A minibinder for interleukin-12 receptor subunit beta-1

The target is interleukin-12 receptor subunit beta-1.

Target sequence: SECCFQDPPYPDADSGSASGPRDLRCYRISSDRYECSWQYEGPTAGVSHFLRCCLSSGRCCYFAAGSATRLQFSDQAGVSVLYTVTLWVESWARNQTEKSPEVTLQLYNSVKYEPPLGDIKVSKLAGQLRMEWETPDNQVGAEVQFRHRTPSSPWKLGDCGPQDDDTESCLCPLEMNVAQEFQLRRRQLGSQGSSWSKWSSPVCVPPENPPQPHHHHHH

Starting binder: GISLRRDGNEIIMIVPSSFAREVLRLVRNEFPELNVEVIRLGDGTVRIIVRPADDDDDSDEAIREAFEFLRLLARFLEPMARRQARRARR

Computed backbone of the complex, before any changes:
Amino acid sequence: SECCFQDPPYPDADSGSASGPRDLRCYRISSDRYECSWQYEGPTAGVSHFLRCCLSSGRCCYFAAGSATRLQFSDQAGVSVLYTVTLWVESWARNQTEKSPEVTLQLYNSVKYEPPLGDIKVSKLAGQLRMEWETPDNQVGAEVQFRHRTPSSPWKLGDCGPQDDDTESCLCPLEMNVAQEFQLRRRQLGSQGSSWSKWSSPVCVPPENPPQPHHHHHH
Amino acid sequence: GISLRRDGNEIIMIVPSSFAREVLRLVRNEFPELNVEVIRLGDGTVRIIVRPADDDDDSDEAIREAFEFLRLLARFLEPMARRQARRARR
Repeated sequence: SECCFQDPPYPDADSGSASGPRDLRCYRISSDRYECSWQYEGPTAGVSHFLRCCLSSGRCCYFAAGSATRLQFSDQAGVSVLYTVTLWVESWARNQTEKSPEVTLQLYNSVKYEPPLGDIKVSKLAGQLRMEWETPDNQVGAEVQFRHRTPSSPWKLGDCGPQDDDTESCLCPLEMNVAQEFQLRRRQLGSQGSSWSKWSSPVCVPPENPPQPHHHHHH
Repeated sequence: GISLRRDGNEIIMIVPSSFAREVLRLVRNEFPELNVEVIRLGDGTVRIIVRPADDDDDSDEAIREAFEFLRLLARFLEPMARRQARRARR
């Protein structure tokens, strides 16, 4: 499965199918290894999957995955990892070929992003909660979201917006009189097919002191 | 950080030593016809020198292509190098 061959021996793929391979995702998983994975809707017996990879110049190759819906390859496998490539999966079953949507990316820069993993610093700013953390290694350029809940409410989703520095931050709503729990997730900006990370470890925020019935409003 | 320059038919790249193996793997794989020399500098960086094996008609094109390749690689490595330098000062 690590060999990149010239043109595949199978018939041309049908385009626009609602079944077959989908959700192709490719990431660099270490300094010299890459993984592509996809979902496949259809029978698993007798299916052969091929990952096709083309440069903008039109030079193409493919990897044979057999019946697996993922494969790994090294930076020595004959596919360009620095130049922009277009990738898709062709799945062959019962003399029919189905094609996934294409993704266009630079494999070297396609990193599966992590949630904040280290200490999250919490402070209060103008009636809002500020969270701040170090950007995970090699993962600058992220979109960040948070979710939050109280003991009596379900998770609510919020946005932190794009981040482009080696320290990232988020301003979140602060509720009075209740404990709040926050979690963060991150996604690579500008990369096709990237997915949200898992949610971070929770950040627990104790209740604010409530205003007394005869006090001025706490600001 | 990372520096990259071309001097005639030589390319000179300076990277932190932690990136040297990765740069060598990628350059040697993409341009097997070029000679690559590595010189350790005493400050935690290495100098990578890329030059043609022979001075023939194809050597200028190969060096031009290698320079563009390394320029792209440097763009990807620069944020990591900056973050690594920041951590080392803590």

All structures and outcomes here are computed predictions, and none has been confirmed by experiment.

In the first step, p.Phe19Ser/p.Leu26Phe/p.Asn29Ala/p.Met80Glu likely disfavors complex formation. In the starting binder, Leu26 of the first helix rests against target Asp75 and Tyr108, Asn29 meets target Gln76, and Met80 of the second helix meets target Asn138. Phe19 has no steady partner on the target. The variant cannot be placed reliably, so the cause is unclear, and the starting design remains the template, the best design so far.

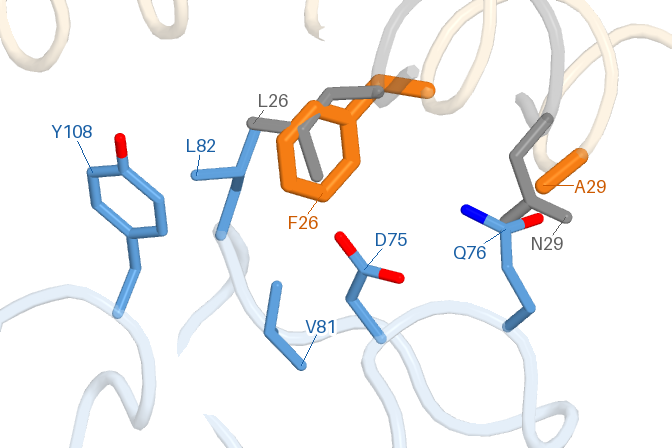
Binder p.Leu26Phe/p.Asn29Ala near target Asp75, Gln76 and Tyr108, with old side chains gray, new ones orange and target residues blue. Each close-up shows one of several predicted models, with close polar atoms joined by dashes; a bond that most other predictions lack is treated as absent in the text.

The predicted affinity of p.Leu26Met/p.Leu72Met is severely compromised. Binder Leu72 lies against target Leu82 and Tyr83, near the surface that binder Leu26 covers. Methionine is similarly hydrophobic but unbranched and more flexible. No dependable complex emerges, which suggests that shape matters here as well as hydrophobicity.

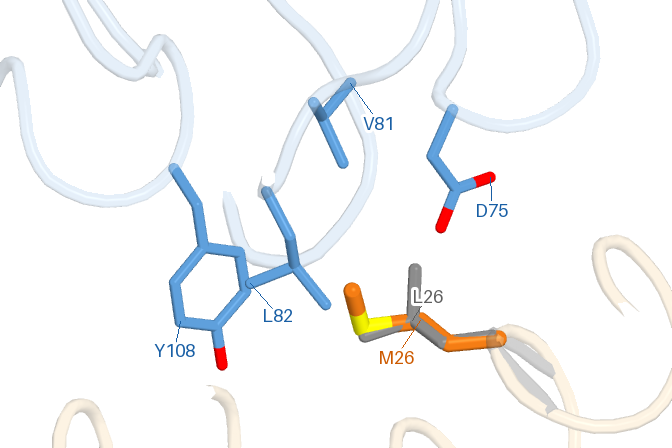
Binder p.Leu26Met, laid onto the template's pose, near target Asp75, Leu82 and Tyr108.

With p.Met80Gln/p.Gln84Ile, binding is expected to increase. Binder Gln80 only grazes target Asn138, which methionine lay against, and position 84 has no steady target contact before or after. Binder Leu26 additionally reaches target Leu82. A small adjustment in seating may help, though the new side chains' own contacts do not explain the gain. This variant becomes the template.

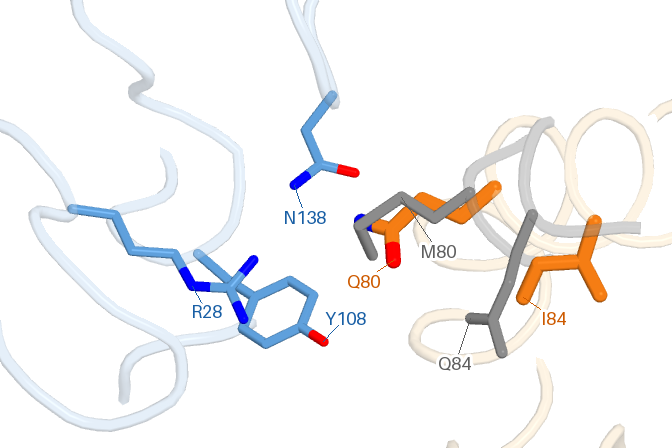
Binder p.Met80Gln/p.Gln84Ile with target Arg28, Tyr108 and Asn138.

The combination p.Phe76Ile/p.Leu77Ser/p.Gln80His/p.Arg83Gly likely disfavors complex formation strongly. Binder Ile76 keeps phenylalanine's partners, target Leu82, Gln106, Tyr108 and Asn109, and binder His80 meets target Asn138. However, Ser77 nearly lets go of target Tyr108, and Gly83 gives up a salt bridge to target Asp137. Reduced nonpolar cover and a helix loosened by glycine may both contribute.

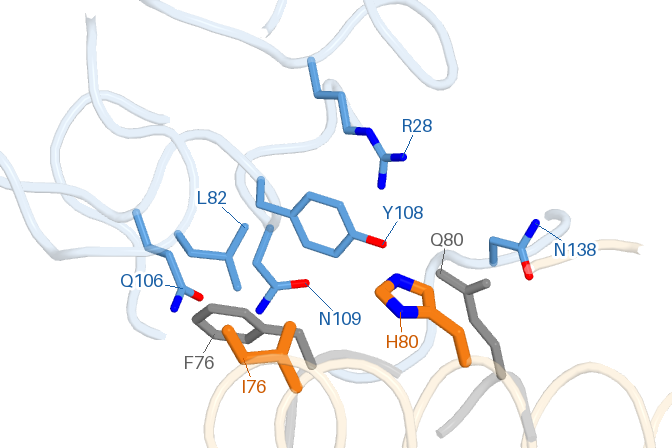
Binder p.Phe76Ile/p.Gln80His near target Leu82, Tyr108, Asn109 and Asn138.

Predicted affinity improves with p.Asn29Arg/p.Phe69Trp/p.Leu77Met/p.Arg83His. Binder Arg29 hydrogen-bonds to the backbone of target Gln76, whereas asparagine bonded to that of Asp75, and binder Arg25 also engages this glutamine. Binder Trp69 offers a broader ring to target Leu82 and Tyr83, while Met77 stays on target Tyr108. Binder His83 trades the salt bridge to target Asp137 for contact with target Val140, which binder Gln80 now touches too. The gain may come from a closer fit to these loops, but belongs to the set as a whole. All four substitutions enter the template.

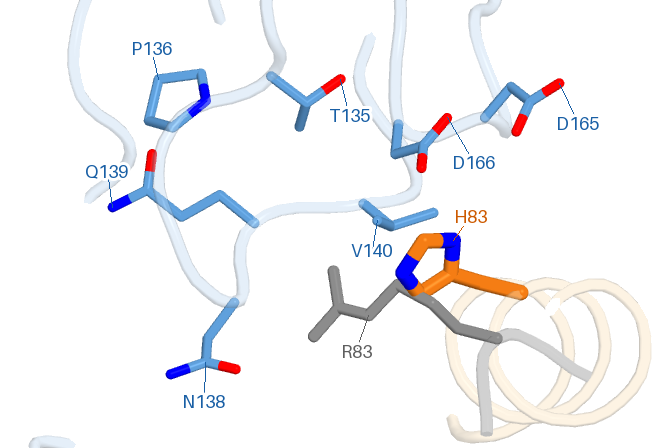
Binder p.Arg83His near target Asn138, Val140 and Asp166.

Binding of the p.Leu73Phe/p.His83Lys variant is expected to fall far below the template's. Binder Phe73 retains target Tyr108 but loses target Leu82, as does neighboring binder Leu72. Binder Lys83 forms a salt bridge with target Asp137 and a hydrogen bond to the backbone of target Thr135, but leaves target Val140. The polar gains apparently fail to offset the lost nonpolar contacts.

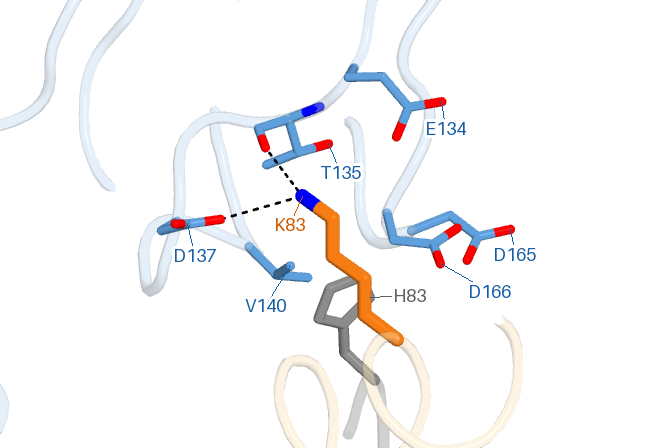
Binder p.His83Lys near target Thr135, Asp137, Val140 and Asp166.

The pair p.Arg25His/p.Arg29Lys likely weakens the complex greatly. Binder Lys29 preserves arginine's contacts with target Gln76. Binder His25 hydrogen-bonds to target Asp75 and Gln76, but loses the salt bridge to the former and no longer reaches target Asp32. This acidic patch plausibly prefers a long, positively charged side chain to a short, mostly neutral one.

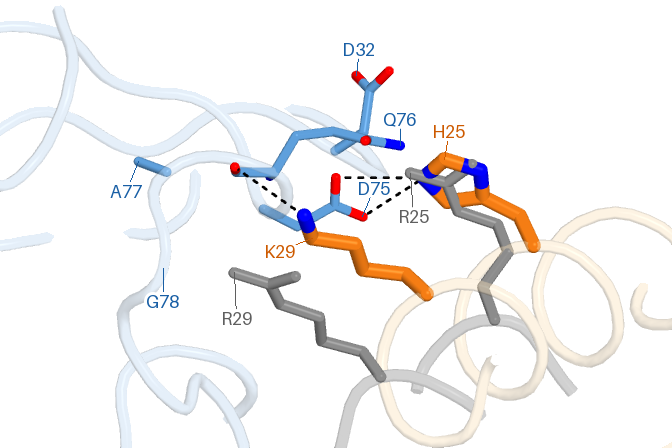
Binder p.Arg25His/p.Arg29Lys near target Asp32, Asp75 and Gln76.

For p.Arg29Asn/p.Phe31Leu/p.Trp69Val/p.Arg86His, predicted affinity is compromised. Binder Asn29 still hydrogen-bonds to the target loop at Asp75 and Gln76, while binder positions 31 and 86 make little or no target contact either way. The small Val69 keeps target Tyr83 but loses target Leu82, as does binder Leu72. Uncovering that leucine may outweigh the hydrogen bonds that binder Glu30 gains nearby.

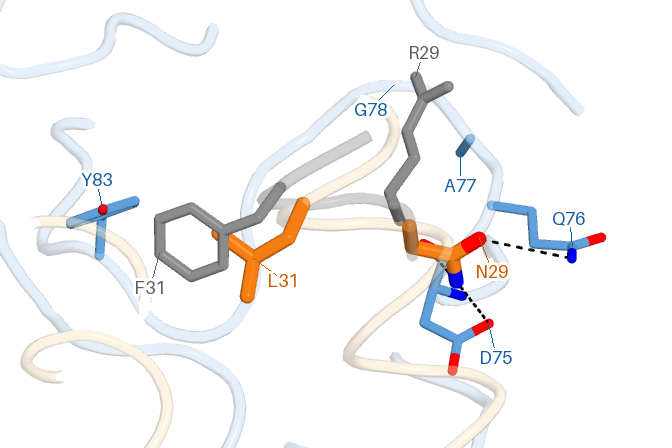
Binder p.Arg29Asn/p.Phe31Leu with target Asp75, Gln76 and Tyr83.

With p.Trp69Tyr/p.Phe76Ser/p.Gln80Tyr/p.Arg86His, binding is expected to drop sharply. Binder Tyr69 keeps tryptophan's partners, Tyr80 shifts from target Val140 to Asn138, and His86 stays peripheral. Binder Ser76 hydrogen-bonds to target Asn109 and still touches target Tyr108, but loses target Leu82 and Gln106. A small hydroxyl side chain probably cannot fill the space that the ring occupied.

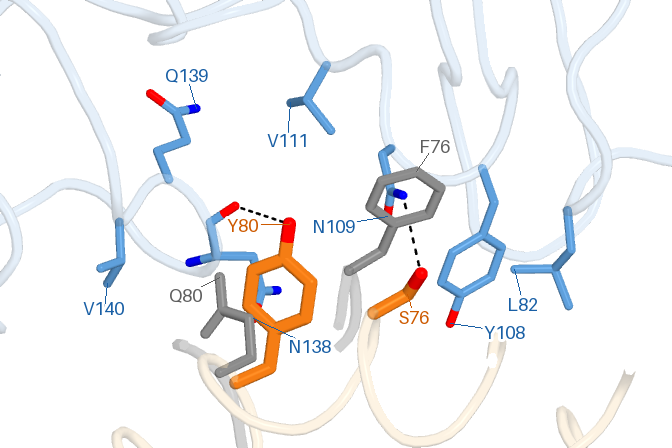
Binder p.Phe76Ser/p.Gln80Tyr near target Leu82, Tyr108, Asn109, Asn138 and Val140.

The set p.Glu22Pro/p.Glu30Ala/p.Leu73Asp/p.Arg87Leu likely disfavors complex formation heavily. In the template, binder Glu22 forms a salt bridge with target Arg28 and a hydrogen bond with target Tyr108, and binder Leu73 covers target Leu82 and Tyr108. Binder Glu30 and Arg87 only brush the target. The variant finds no reliable placement; proline within a helix and a charge against a nonpolar surface are both plausible causes.

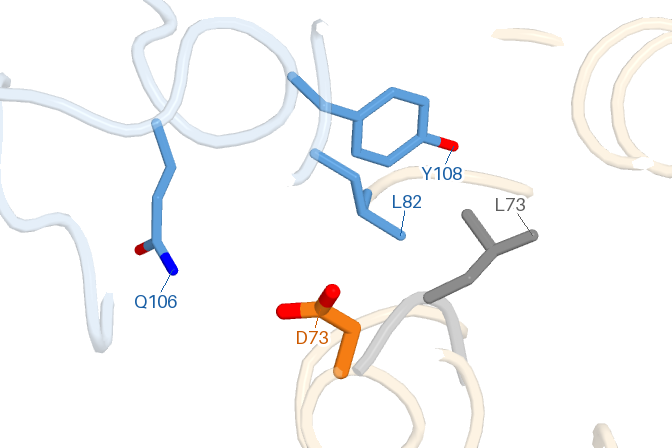
Binder p.Leu73Asp, laid onto the template's pose, near target Leu82, Gln106 and Tyr108.

Predicted affinity for p.Arg25Asp/p.Phe76Tyr is much reduced. Binder Tyr76 retains phenylalanine's contacts and adds a hydrogen bond to the backbone of target Leu82. Binder Asp25 has no steady target contact, and binder Arg29 loses its backbone hydrogen bond. Repulsion from target Asp32 and Asp75 seems the likelier cause, although the tyrosine is not tested alone.

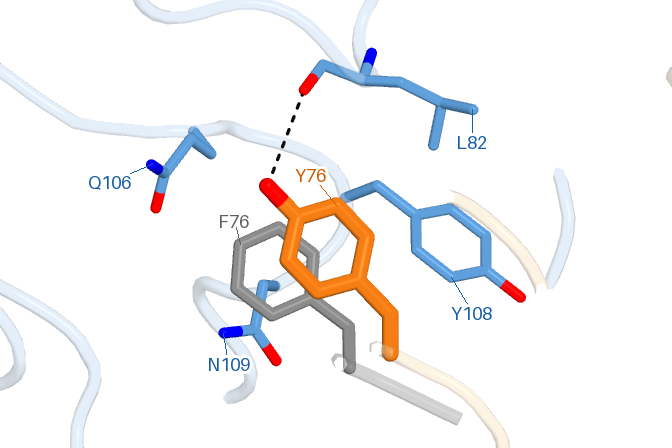
Binder p.Phe76Tyr near target Leu82, Gln106, Tyr108 and Asn109.

Once p.Arg25Phe/p.Glu30Asp/p.Leu72Ala/p.Phe76Val is introduced, binding is expected to decrease steeply. Binder Phe25 retains only target Asp32, and Asp30 loses a faint contact with target Tyr83. The smaller Ala72 and Val76 both leave target Leu82, though they touch other residues nearby. Binder Arg29 takes up a salt bridge to target Asp75, which apparently cannot make up for these losses.

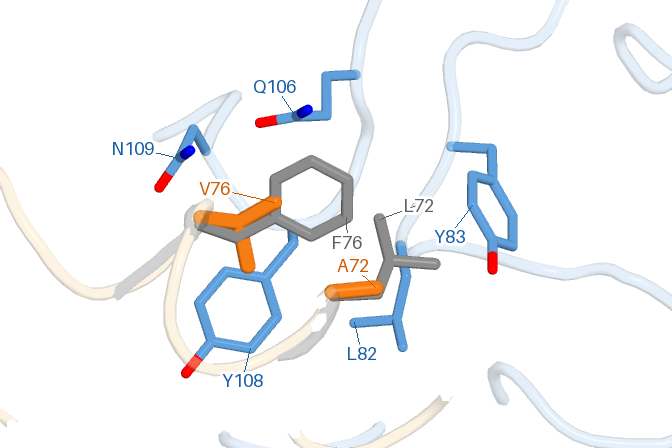
Binder p.Leu72Ala/p.Phe76Val, with the old binder laid onto the new pose, near target Leu82, Tyr83 and Tyr108.

The substitutions p.Leu26Ser/p.Leu72Gln likely destabilize the complex severely. Polar side chains replace the binder leucines that face target Asp75, Tyr108 and Leu82, and no trustworthy arrangement results. Since methionines at the same positions also fare badly, leucine's shape may count alongside its nonpolar character.

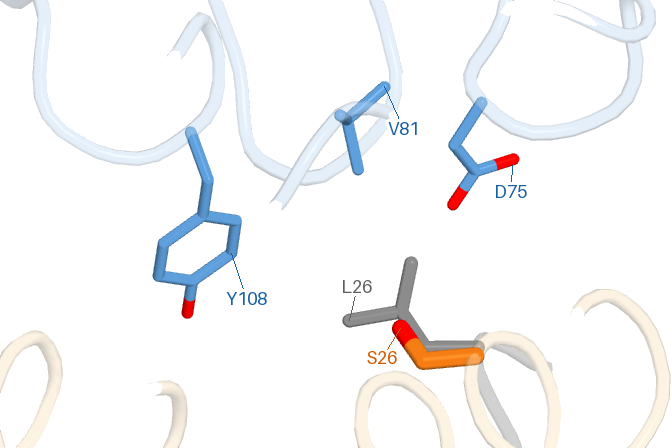
Binder p.Leu26Ser, laid onto the template's pose, near target Asp75, Val81 and Tyr108.

With p.Leu26Ile/p.Thr45Arg/p.Trp69Phe/p.Met77Leu, predicted affinity is greatly compromised. Binder Ile26 keeps target Tyr108 but exchanges target Asp75 for Leu82. Binder Phe69 and Leu77 retain their predecessors' partners, and position 45, in a strand, stays off the interface. Binder Arg29 loses its backbone hydrogen bond and Gln80 leaves target Val140. These modest shifts do not readily explain so large a decline.

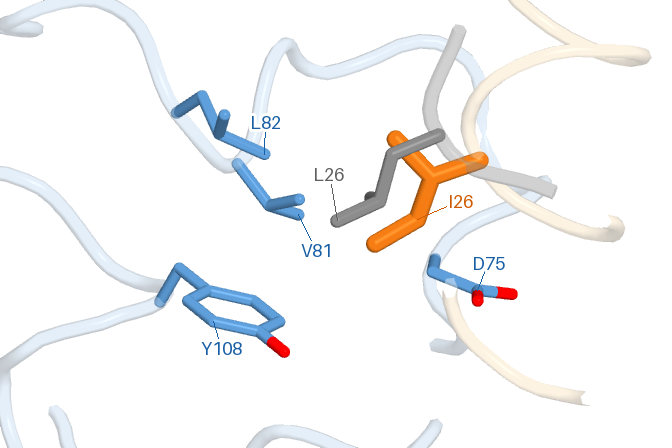
Binder p.Leu26Ile near target Asp75, Val81, Leu82 and Tyr108.

For p.Trp69Phe/p.His83Arg, which restores two starting residues, binding is expected to decrease relative to the template. Binder Phe69 still meets target Leu82 and Tyr83, and binder Arg83 forms salt bridges with target Asp137 and Asp166. Yet binder positions 80 and 83 both leave target Val140, and the first helix loosens its hold on target Gln76. Tryptophan, histidine or both therefore seem to matter, despite the extra ion pairs that arginine offers.

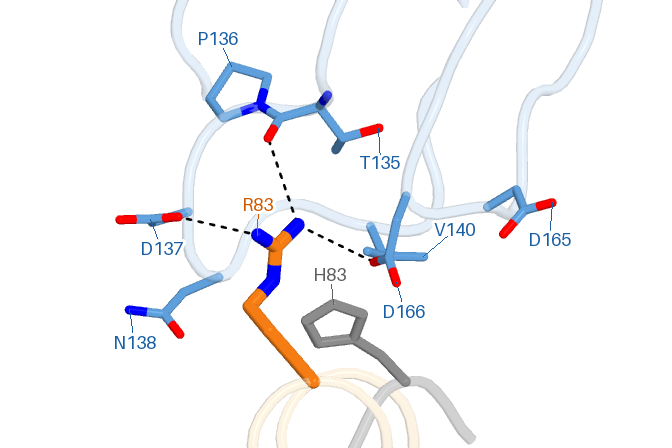
Binder p.His83Arg near target Thr135, Asp137, Val140 and Asp166.

The combination p.Arg25Ser/p.Arg29Asp/p.Leu73Tyr/p.Gln80Tyr likely disfavors complex formation strongly. It removes both binder arginines facing the target loop at Asp75 and Gln76, adds negative charge there, and introduces bulky rings where the template meets target Leu82, Tyr108 and Val140. No credible complex is obtained, so electrostatic mismatch and crowding remain conjectures.

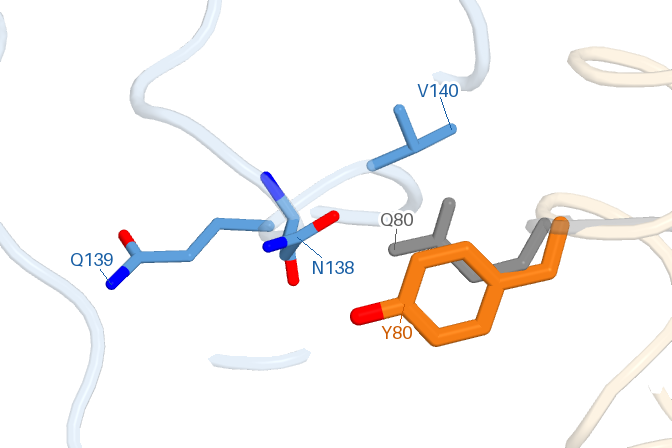
Binder p.Gln80Tyr, laid onto the template's pose, near target Asn138, Gln139 and Val140.

The best design overall is the template from the fifth step, carrying p.Asn29Arg/p.Phe69Trp/p.Leu77Met/p.Met80Gln/p.Arg83His/p.Gln84Ile. It is predicted to bind far better than the starting design, with a confidently modelled interface.

Final binder: GISLRRDGNEIIMIVPSSFAREVLRLVRREFPELNVEVIRLGDGTVRIIVRPADDDDDSDEAIREAFEWLRLLARFMEPQARHIARRARR

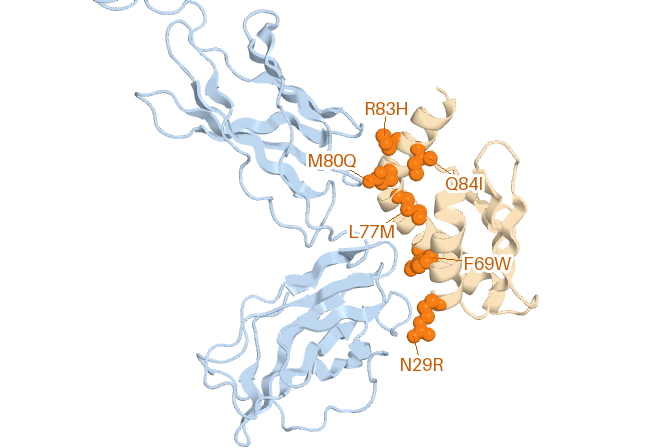
The whole final complex, with the target pale blue, the binder pale orange and side chains that differ from the start as orange spheres.

The predictions favor a well-fitted nonpolar surface over target Leu82, Tyr83 and Tyr108. The binder supplies it with leucines at 26, 72 and 73, tryptophan at 69, phenylalanine at 76 and methionine at 77. Around this center, they favor a long cationic side chain, Arg25, toward target Asp32 and Asp75, with Arg29 bonding to the backbone of target Gln76 and Glu22 pairing with target Arg28. Farther along the second helix, the preferred design sets Gln80 and His83 against target Val140, while binder Arg82 pairs with target Asp164.

Because substitutions always come in groups, each single preference is an inference. The predictions argue against shrinking the central side chains or making them polar, reshaping the leucines even conservatively, removing the positive charge at binder position 25, putting proline or glycine in the contact helices, and trading nonpolar contact for peripheral salt bridges.